# Designing a Helical Binder for a Mixed Sheet Surface

A protein surface built mostly from β-strands poses a mixed chemical problem. Its greasy side chains reward close contact with other greasy side chains, while the charged and polar groups among them must be paired or left in water. A binder has to meet both demands with the same few helices.

The target here is pyridoxamine 5'-phosphate oxidase from *Streptomyces*, a member of an enzyme family that makes the active form of vitamin B6. The binder is a 70-residue helical miniprotein. Every structure and outcome below is computed, not measured: the effect of each mutation is inferred from how favorably a structure prediction model rates the interface.

Target sequence: MLENDAFRILDRQECLRLLAEVPVGRVVYTQQALPAVLPVDFSLDGDASVLLHTSAGSDLVRAVDGVVVAFEADEFTAATRSGWSVIVTGRASVVTDAAEHERLSRTGPRSWTPVRDGVFVRIESELVTGREITGARTTR

Starting binder sequence: SLYDKIKGMSVEELVDFMKAEIDEALGDDEDDEELKEEYKKLLFKWAKELKNNIKQFIEVVIIMYYVLYN

Predicted starting complex, target first:
């Protein structure tokens, strides 16, 4: 049984700071009424949204424009059995404005595979939830 | 599956379902109560926005359920 004090609920500001420390997360969206999970590069655009950079032909682009999705990122250290997990939930949209696309291309997310023909997907941070996990059983 | 359980529900039934799941999944201390209220506010917001699009609201419930339990 997990100890109750092994999980600490994080506030919004803690969650956003933690998201800035990792370059990859996963988008959770619906596909045929089931959750689907896709690893993605991301960054934060200001304090209000998660920004993804992906190819225009991807399943992600077709599935998420205008719908509510989740985005999850985490970092766990197996040796200490500790880390954190953050989920951002909100409406996703494909960036179609040419000026905004250009701005994001110049200042946008670090990407594992930067692509000139890519598109940006924005997820509004309507709900930000996070947990910190500690290996409390090893402390003396 | 979750979809099989909820696919025939009205918006009002879906809201009641998710309110119960939020209360069950989270504890009762001050931080948990604040988080419950945050979940419920967003649930109500999306229910209002999507009350004429039940299919899309069911998808929202699927995502919220995933978030709540993961």
């Amino acid at each position: 049984m997990l100890e109750n004090d092994a999980f600490r609920i994080l506030d919004r500001q803690e969650c956003l700071r933690l998201l800035a420390e990792v370059p990859v997360g996963r988008v959770v969206y619906t596909q045929q009424a089931l959750p689907a999970v896709l690893p993605v590069d991301f960054s934060l655009d200001g304090d209000a949204s998660v920004l993804l950079h992906t190819s225009a032909g991807s399943d992600l682009v077709r599935a998420v424009d205008g719908v509510v999705v989740a985005f999850e990122a985490d970092e766990f250290t197996a040796a200490t059995r500790s880390g954190w997990s953050v989920i951002v939930t909100g409406r996703a949209s494909v960036v179609t404005d040419a000026a905004e696309h250009e701005r994001l291309s110049r200042t946008g997310p670090r990407s594992w595979t930067p692509v000139r023909d890519g598109v940006f997907v924005r997820i509004e941070s309507e709900l930000v939830t996070g947990r910190e996990i500690t290996g409390a059983r090893t402390t003396r | 599956s979750l979809y099989d359980k909820i696919k025939g529900m009205s918006v009002e039934e879906l809201v009641d379902f998710m309110k119960a799941e939020i209360d069950e999944a989270l504890g009762d201390d001050e931080d948990d109560e604040e988080l419950k209220e945050e979940y419920k506010k967003l649930l109500f917001k999306w229910a209002k926005e999507l009350k004429n699009n039940i299919k899309q609201f069911i998808e929202v419930v699927i995502i919220m359920y995933y978030v709540l339990y993961n």

In the starting model, two binder helices do most of the work. On helix 3, Tyr39 and Leu42 lie against target Leu127, Lys45 forms a salt bridge with target Glu126, and Glu49 forms another with target Arg91. On helix 4, Ile62, Ile63 and Tyr66 cover target residues that include Val28, Thr30, Ala33 and Pro35. Each candidate below is compared with the template, meaning the best design so far; the starting binder is the first template.

## Around Glu126, Leu127 and Pro35

The first candidate carries Lys45Met, Glu59Asp and Tyr66Leu. In the template, Lys45 pairs with target Glu126, Glu59 lies against target Thr30, and Tyr66 covers target Val28 and Pro35. Predicted binding to the target after these three mutations is reduced, tentatively, and the template stands. Met45 only grazes Glu126, Asp59 keeps Thr30 and adds a hydrogen bond to it, and Leu66 keeps Pro35 but loses Val28. Methionine cannot replace lysine's charge, which probably contributes, though the three effects are not separated.

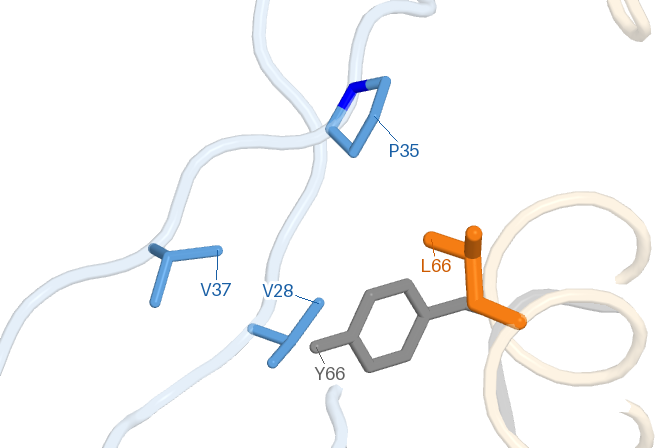
Tyr66Leu in close-up, with the old side chain gray, the new one orange, and target Val28, Pro35 and Val37 blue. Here and below, any dashes link polar atoms that lie close in one sampled model; the text follows the consensus of the predictions, so the two can differ.

The next candidate changes one residue, Tyr39His. Tyr39 sits on helix 3 against target Leu127 and Thr129. The predicted interaction between the target and the Tyr39His variant is essentially unaffected, and the template keeps its tyrosine. His39 still rests on Leu127 but gives up Thr129. A smaller aromatic ring apparently serves about as well here.

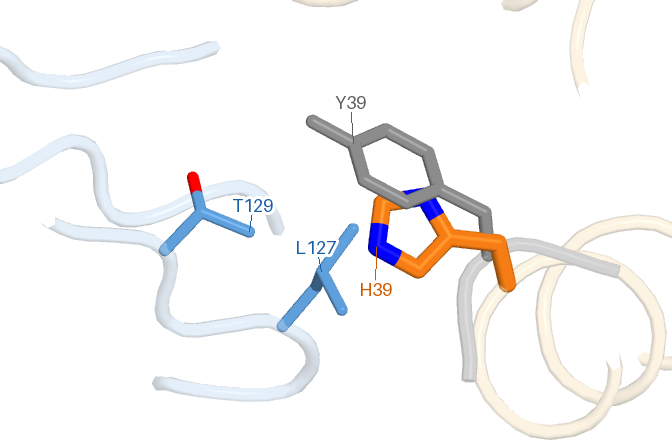
Tyr39His beside target Leu127 and Thr129.

Three mutations come together next: Tyr39Lys, Tyr66His and Asn70Tyr. Tyr39 and Tyr66 have the contacts already described, and Asn70, at the end of the chain, uses its backbone to hydrogen-bond target Arg131. Against the template, this candidate is predicted to be much weaker, and none of its mutations is kept. Lys39 makes only slight contact with Leu127 and Thr129, and His66 loses Val28. Tyr70 exchanges Arg131 for target Glu72 and Ile87. Placing a charged lysine beside greasy Leu127 may be part of the cost, but the trio cannot be untangled.

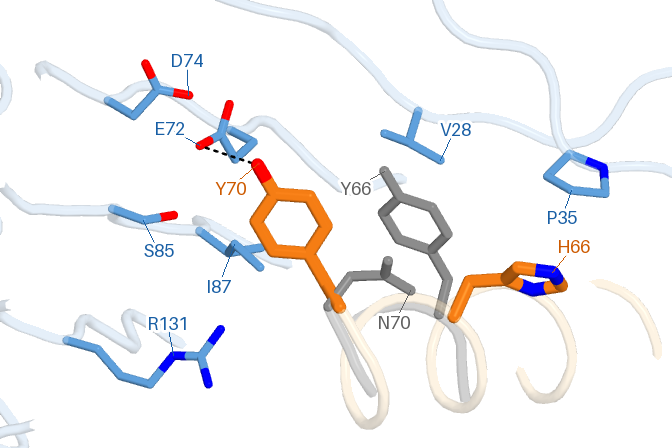
Tyr66His and Asn70Tyr near target Val28, Pro35, Glu72, Asp74, Ser85, Ile87 and Arg131.

Glu38Ser is tested alone. Glu38 is on helix 3, where it leans on target Leu127. Predicted binding after Glu38Ser is unchanged, tentatively, and the template retains Glu38. The short serine has only a marginal contact with Leu127. An acid gains little from a greasy neighbor, which may be why trimming it costs so little.

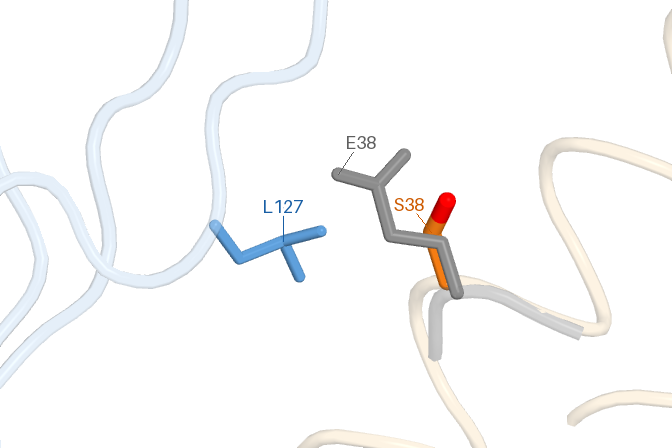
Glu38Ser beside target Leu127.

## Around Thr30 and the End of the Chain

The next candidate is Ile62Asp. Ile62, on helix 4, fits against target Thr30 and Ala33. The predicted interaction between the target and the Ile62Asp variant suffers badly, so Ile62 stays. Asp62 hydrogen-bonds Thr30 but no longer covers Ala33, and neighboring Ile63 loses its own contact with Thr30. One hydrogen bond probably does not repay the cost of putting a negative charge where a greasy side chain had been.

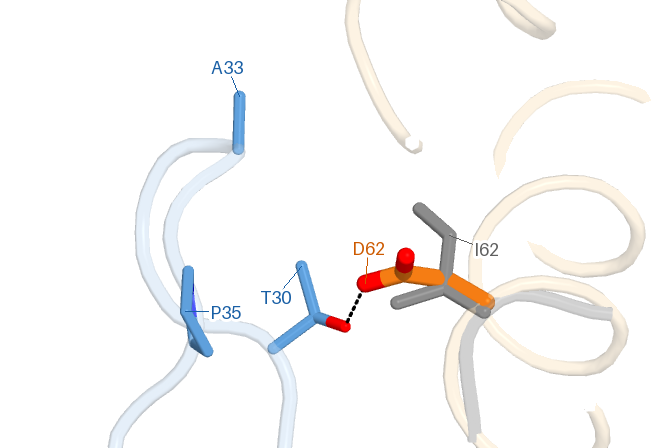
Ile62Asp facing target Thr30, Ala33 and Pro35.

Leu35Arg and Ile63Val are then combined. Leu35 has only fleeting contact with target Ile9 and Thr129, whereas Ile63 spans target Val28, Tyr29, Thr30 and Val69. Against the template, the double mutant is predicted to be far weaker, and it is set aside. Arg35 settles against Ile9, while Val63 reaches only Val69 and Ala70. Valine is smaller than isoleucine and covers less surface, a plausible part of the loss, though Leu35Arg may share in it.

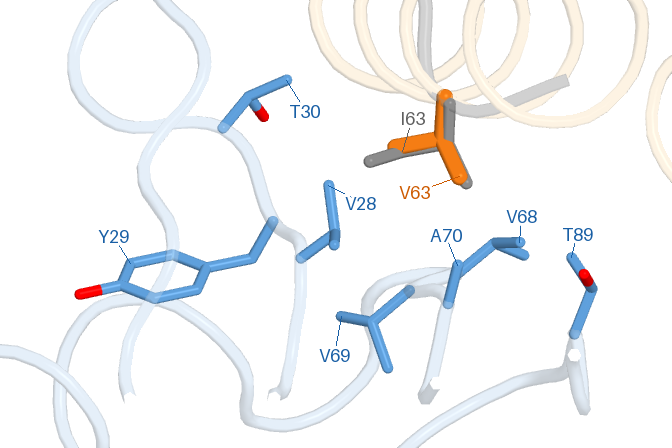
Ile63Val among target Val28, Tyr29, Thr30, Val68, Val69, Ala70 and Thr89.

Asn70Glu returns to the end of the chain, where the backbone of Asn70 hydrogen-bonds target Arg131. Predicted binding after Asn70Glu is reduced, tentatively, and asparagine remains in the template. Glu70 keeps the backbone hydrogen bond and even gains contact with target Ile87, so the contacts do not explain the loss.

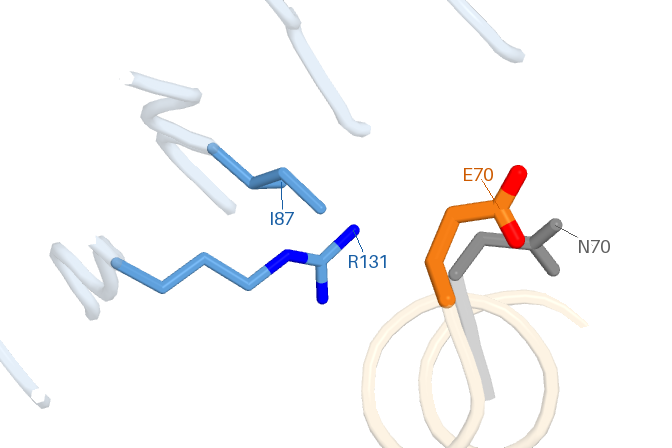
Asn70Glu near target Ile87 and Arg131.

Glu38Asp and Glu59Tyr form the next candidate. Glu38 touches target Leu127, and Glu59 lies along target Thr30. The predicted interaction between the target and this double variant suffers greatly, and the template does not change. Asp38 scarcely reaches Leu127, and Trp46 picks up a hydrogen bond to target Glu126. Tyr59 covers Thr30 and Ala33, but Ile62 loses both of those residues and Ile63 loses Thr30. The bulky ring may be crowding out the two isoleucines.

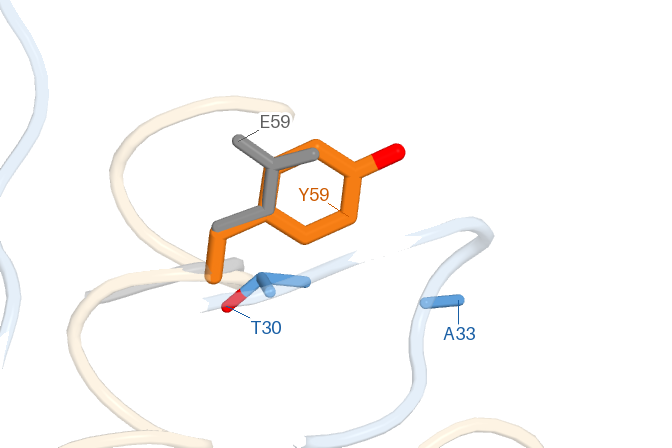
Glu59Tyr beside target Thr30 and Ala33.

Position 59 changes again, in a pair: Leu35Phe and Glu59Lys. The old residues are the lightly engaged Leu35 and the Glu59 that lies on Thr30. Against the template, the pair is predicted to be weaker, and neither mutation is adopted. Phe35 now presses on target Ile9 and Thr129, and Lys59 stays on Thr30 with an added hydrogen bond from its backbone. Meanwhile Tyr39 loses Thr129 and Ile63 loses Thr30. The larger Phe35 may simply be taking the place of Tyr39 at Thr129.

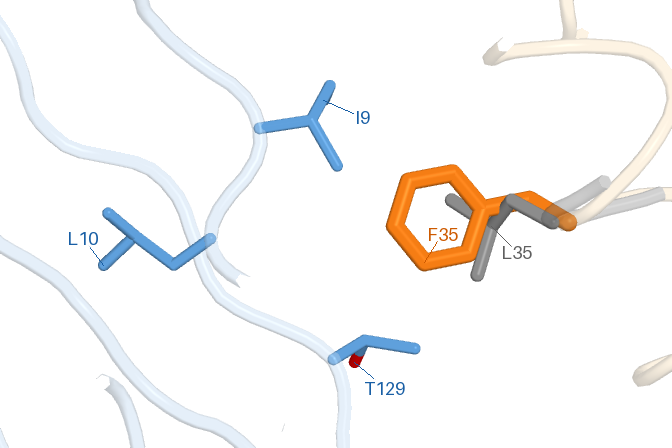
Leu35Phe near target Ile9, Leu10 and Thr129.

## Arg91 and Thr30

Glu49Leu alters a single charged residue on helix 3, the partner of target Arg91 in a salt bridge. Predicted binding after Glu49Leu is reduced, tentatively, and Glu49 is retained. Leu49 finds no stable contact on the target, and the backbone of Asn70 loses its hydrogen bond to Arg131. The likeliest reason is charge: leucine cannot pair with an arginine.

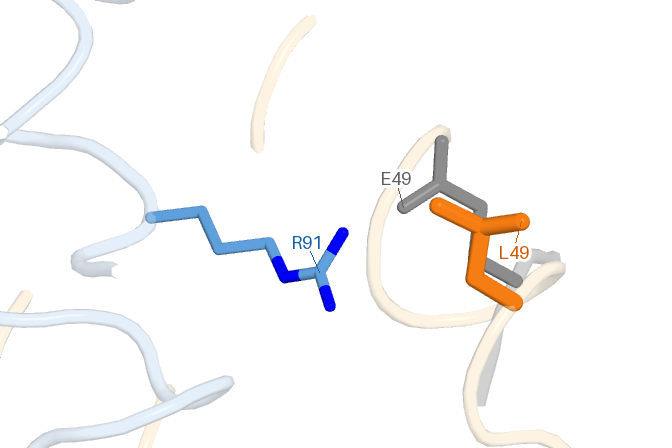
Glu49Leu facing target Arg91.

Leu50Asn and Glu59Asp are made together. Leu50, on helix 3, has no lasting contact with the target, and Glu59 rests on Thr30. The predicted interaction between the target and the double variant benefits, so both mutations carry forward into a new template. Asn50 also lacks a firm contact, Asp59 remains on Thr30, and the Asn70 backbone loses its hydrogen bond to Arg131. These contacts do not account for the gain, and neither mutation can claim it alone.

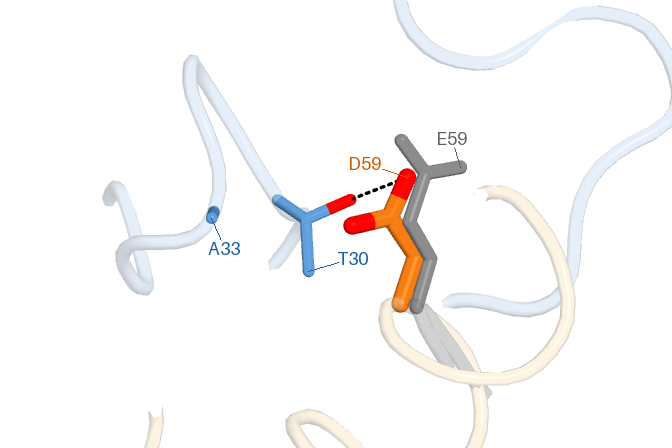
Glu59Asp beside target Thr30 and Ala33.

From this template, Leu35Thr and Asp59Arg are introduced. Leu35 only brushes target Thr129, and Asp59 lies against Thr30. Against the template, the candidate is predicted to be weaker, and Leu35 and Asp59 stay. Thr35 makes no firm contact. Arg59 hydrogen-bonds the side chain of Thr30 and the backbones of Thr30 and Ala63 and also touches target Val67, while Ile63 gains Val68. More contacts accompany a poorer prediction, and nothing in them says why.

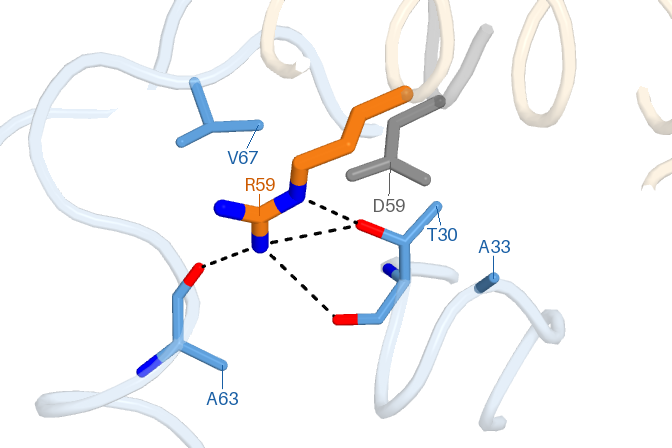
Asp59Arg near target Thr30, Ala33, Ala63 and Val67.

## Across Helices 3 and 4

Ile62Thr revisits the residue that covers target Thr30 and Ala33. Predicted binding after Ile62Thr is sharply reduced, tentatively, and isoleucine stays. Thr62 still meets Thr30 but loses Ala33. Threonine is smaller and more polar than isoleucine, so it probably offers too little greasy surface.

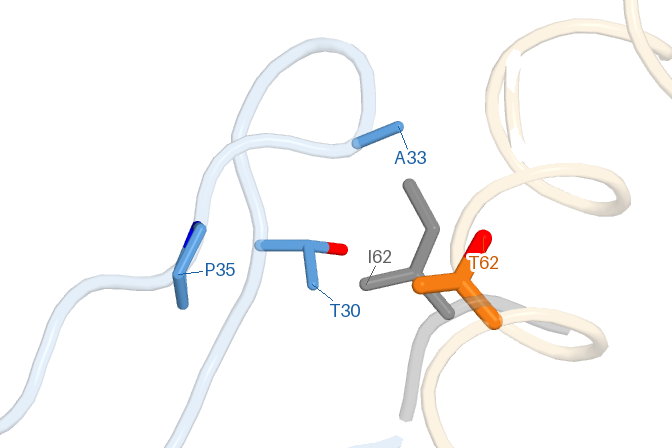
Ile62Thr facing target Thr30, Ala33 and Pro35.

Tyr39Arg and Val60Ile are paired next. Tyr39 covers target Leu127 and Thr129, and Val60, on helix 4, touches target Val68. The predicted interaction between the target and the double variant suffers heavily, and the template is unchanged. Arg39 keeps Leu127 but not Thr129, and Ile60 keeps Val68. His39 also gave up Thr129, at no clear cost, so arginine's charge beside Leu127 is the likelier problem, although Val60Ile is not excluded.

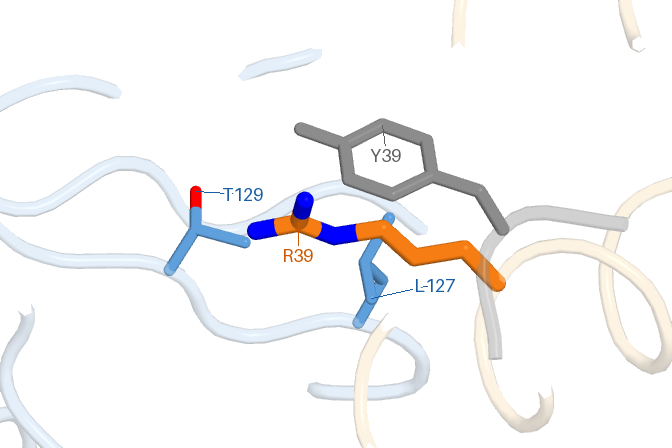
Tyr39Arg beside target Leu127 and Thr129.

Trp46Tyr is a single change on helix 3. Trp46 spreads over target Val68, Thr89 and Glu126. Against the template, the Trp46Tyr variant is predicted to be stronger, and it becomes the new template. Tyr46 keeps Val68 and Glu126 and forms a hydrogen bond to Glu126. It gives up Thr89, and Glu38 loses Leu127. A smaller aromatic ring with a polar group plausibly suits a site where a valine and an acid lie within reach.

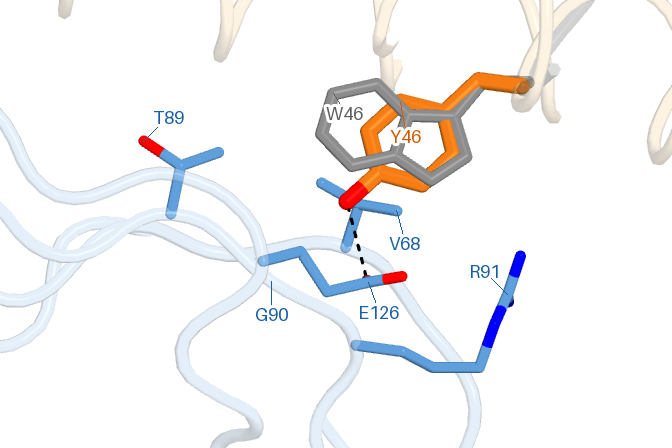
Trp46Tyr among target Val68, Thr89, Gly90, Arg91 and Glu126.

The next candidate combines Tyr39His, Asn50Glu and Val60Thr. Tyr39 rests on Leu127 and Thr129, Asn50 comes only marginally near target Arg91, and Val60 touches Val68. Predicted binding after the three mutations is improved, tentatively, and all three enter the template. His39 retains Leu127, Glu50 forms a salt bridge with Arg91, and Thr60 stays on Val68. Elsewhere, the side chain of Gln56 hydrogen-bonds the backbone of target Gly66, and Ile63 gains Thr30 and Val68, while the backbone of Asp59 loses a hydrogen bond to Thr30. The opposite charges of Glu50 and Arg91 offer a sensible reason, but the credit belongs to the set.

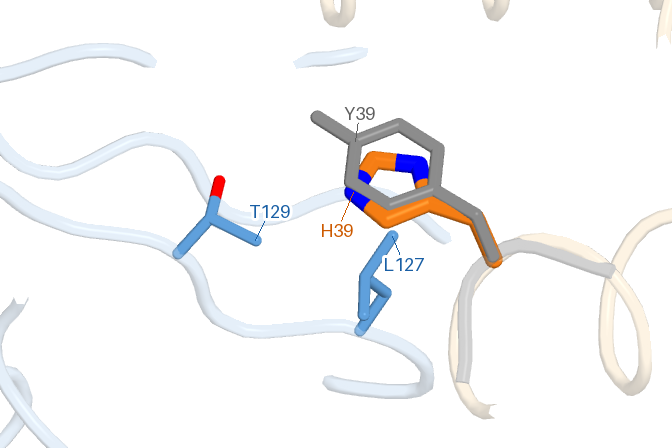
Tyr39His beside target Leu127 and Thr129, here combined with Asn50Glu and Val60Thr.

## The Strand Valines and the Gly66–Arg91 Edge

Ile63Ser alters the residue that now touches target Val28, Tyr29, Thr30, Val68, Val69 and Ala70. The predicted interaction between the target and the Ile63Ser variant suffers severely, and Ile63 stays. Ser63 keeps only a hydrogen bond to Thr30. Tyr66 loses Val28, and new contacts by Asp59 with target Gln31 and Gln32 do not compensate. A small polar side chain cannot cover this greasy patch, which probably explains the drop.

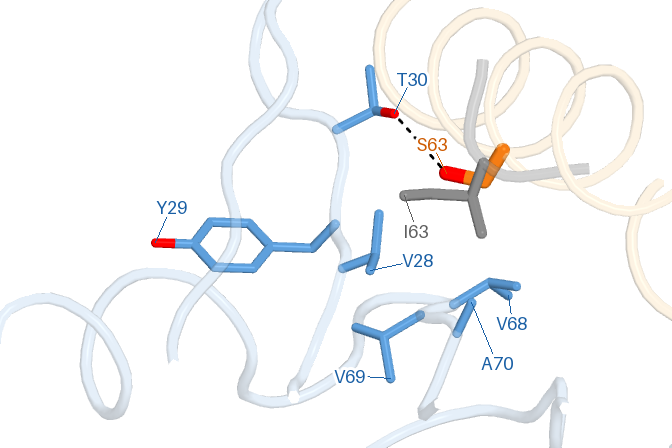
Ile63Ser among target Val28, Tyr29, Thr30, Val68, Val69 and Ala70.

Gln56Asn shortens the side chain that hydrogen-bonds the backbone of Gly66. Against the template, the variant is predicted to be equivalent, and Gln56 remains. Asn56 loses that hydrogen bond and merely skims target Val67, while Asp59 gains a hydrogen bond to Thr30. That gain may offset the loss.

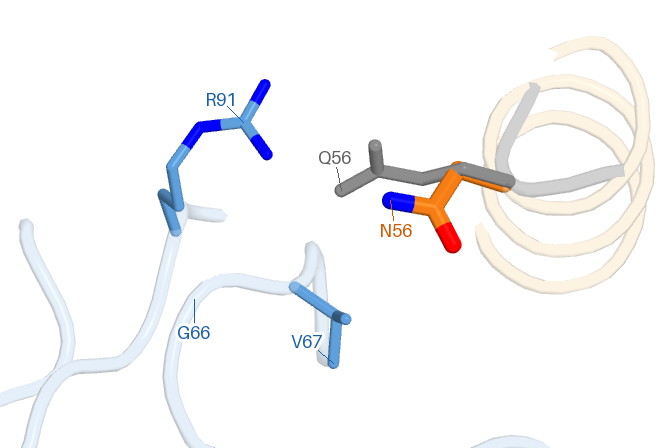
Gln56Asn near target Gly66, Val67 and Arg91.

Glu50Tyr, Ile63Trp and Asn70Val are made together. Glu50 pairs with Arg91, Ile63 covers the strand residues listed above, and the Asn70 backbone hydrogen-bonds Arg131. Predicted binding after these mutations is greatly reduced, tentatively, and none is kept. The model does not settle on a reliable placement for this variant, so its contacts cannot be read. Losing the charge of Glu50 and adding bulk at position 63 are both possible causes.

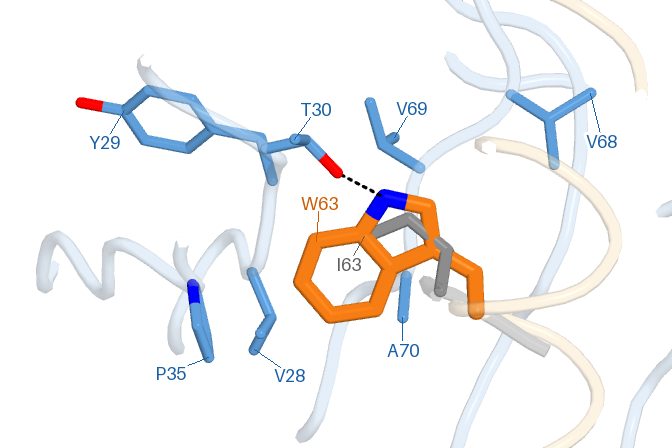
Ile63Trp near target Val28, Tyr29, Thr30, Pro35, Val68, Val69 and Ala70.

## The Final Design and What the Site Wants

The best design is the template that carries Tyr39His, Trp46Tyr, Leu50Glu, Glu59Asp and Val60Thr relative to the starting binder. It is predicted to bind far more strongly than the start, with a confidently modeled interface.

Final binder sequence: SLYDKIKGMSVEELVDFMKAEIDEALGDDEDDEELKEEHKKLLFKYAKEEKNNIKQFIDTVIIMYYVLYN

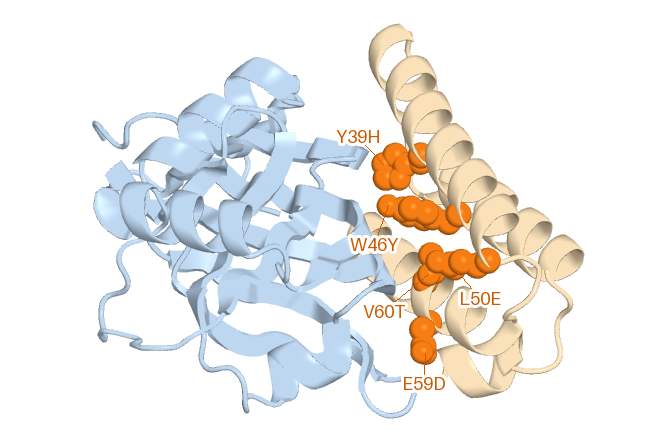
The whole final complex, target pale blue and binder pale orange, with side chains that differ from the start shown as orange spheres.

The predictions favor a greasy core on helix 4. Positions 62 and 63 carry it, and both favor isoleucine. At 62, aspartate and threonine each cost a great deal alone; at 63, serine does the same, while valine and tryptophan appear only in losing combinations. Tyr66 is best left in place, since leucine and histidine were tried only in company and those candidates fared worse.

Around this core, the predictions favor matched charge. Glu49 facing Arg91 has the clearest support, because its loss was tested alone. Glu50 facing the same arginine and Lys45 facing Glu126 fit the pattern, but their effects were never isolated. At position 46, tyrosine is favored over tryptophan in a direct comparison.

Position 39 accepts tyrosine or histidine, whereas lysine and arginine occur only in much weaker candidates, so a long, positively charged side chain beside Leu127 is best avoided. At position 59, an acid appears in every template, and tyrosine, lysine and arginine only in losing combinations. Positions 38 and 56 look forgiving, since Glu38Ser and Gln56Asn change little. At the chain's end, asparagine is favored over glutamate for reasons the contacts do not reveal.

The wider lesson is that counting contacts is not enough. Arg59 gains several and still ranks lower. What the predictions reward is greasy surface against the strand residues, opposite charges at Arg91 and probably Glu126, and no stray charge or excess bulk pushed in between.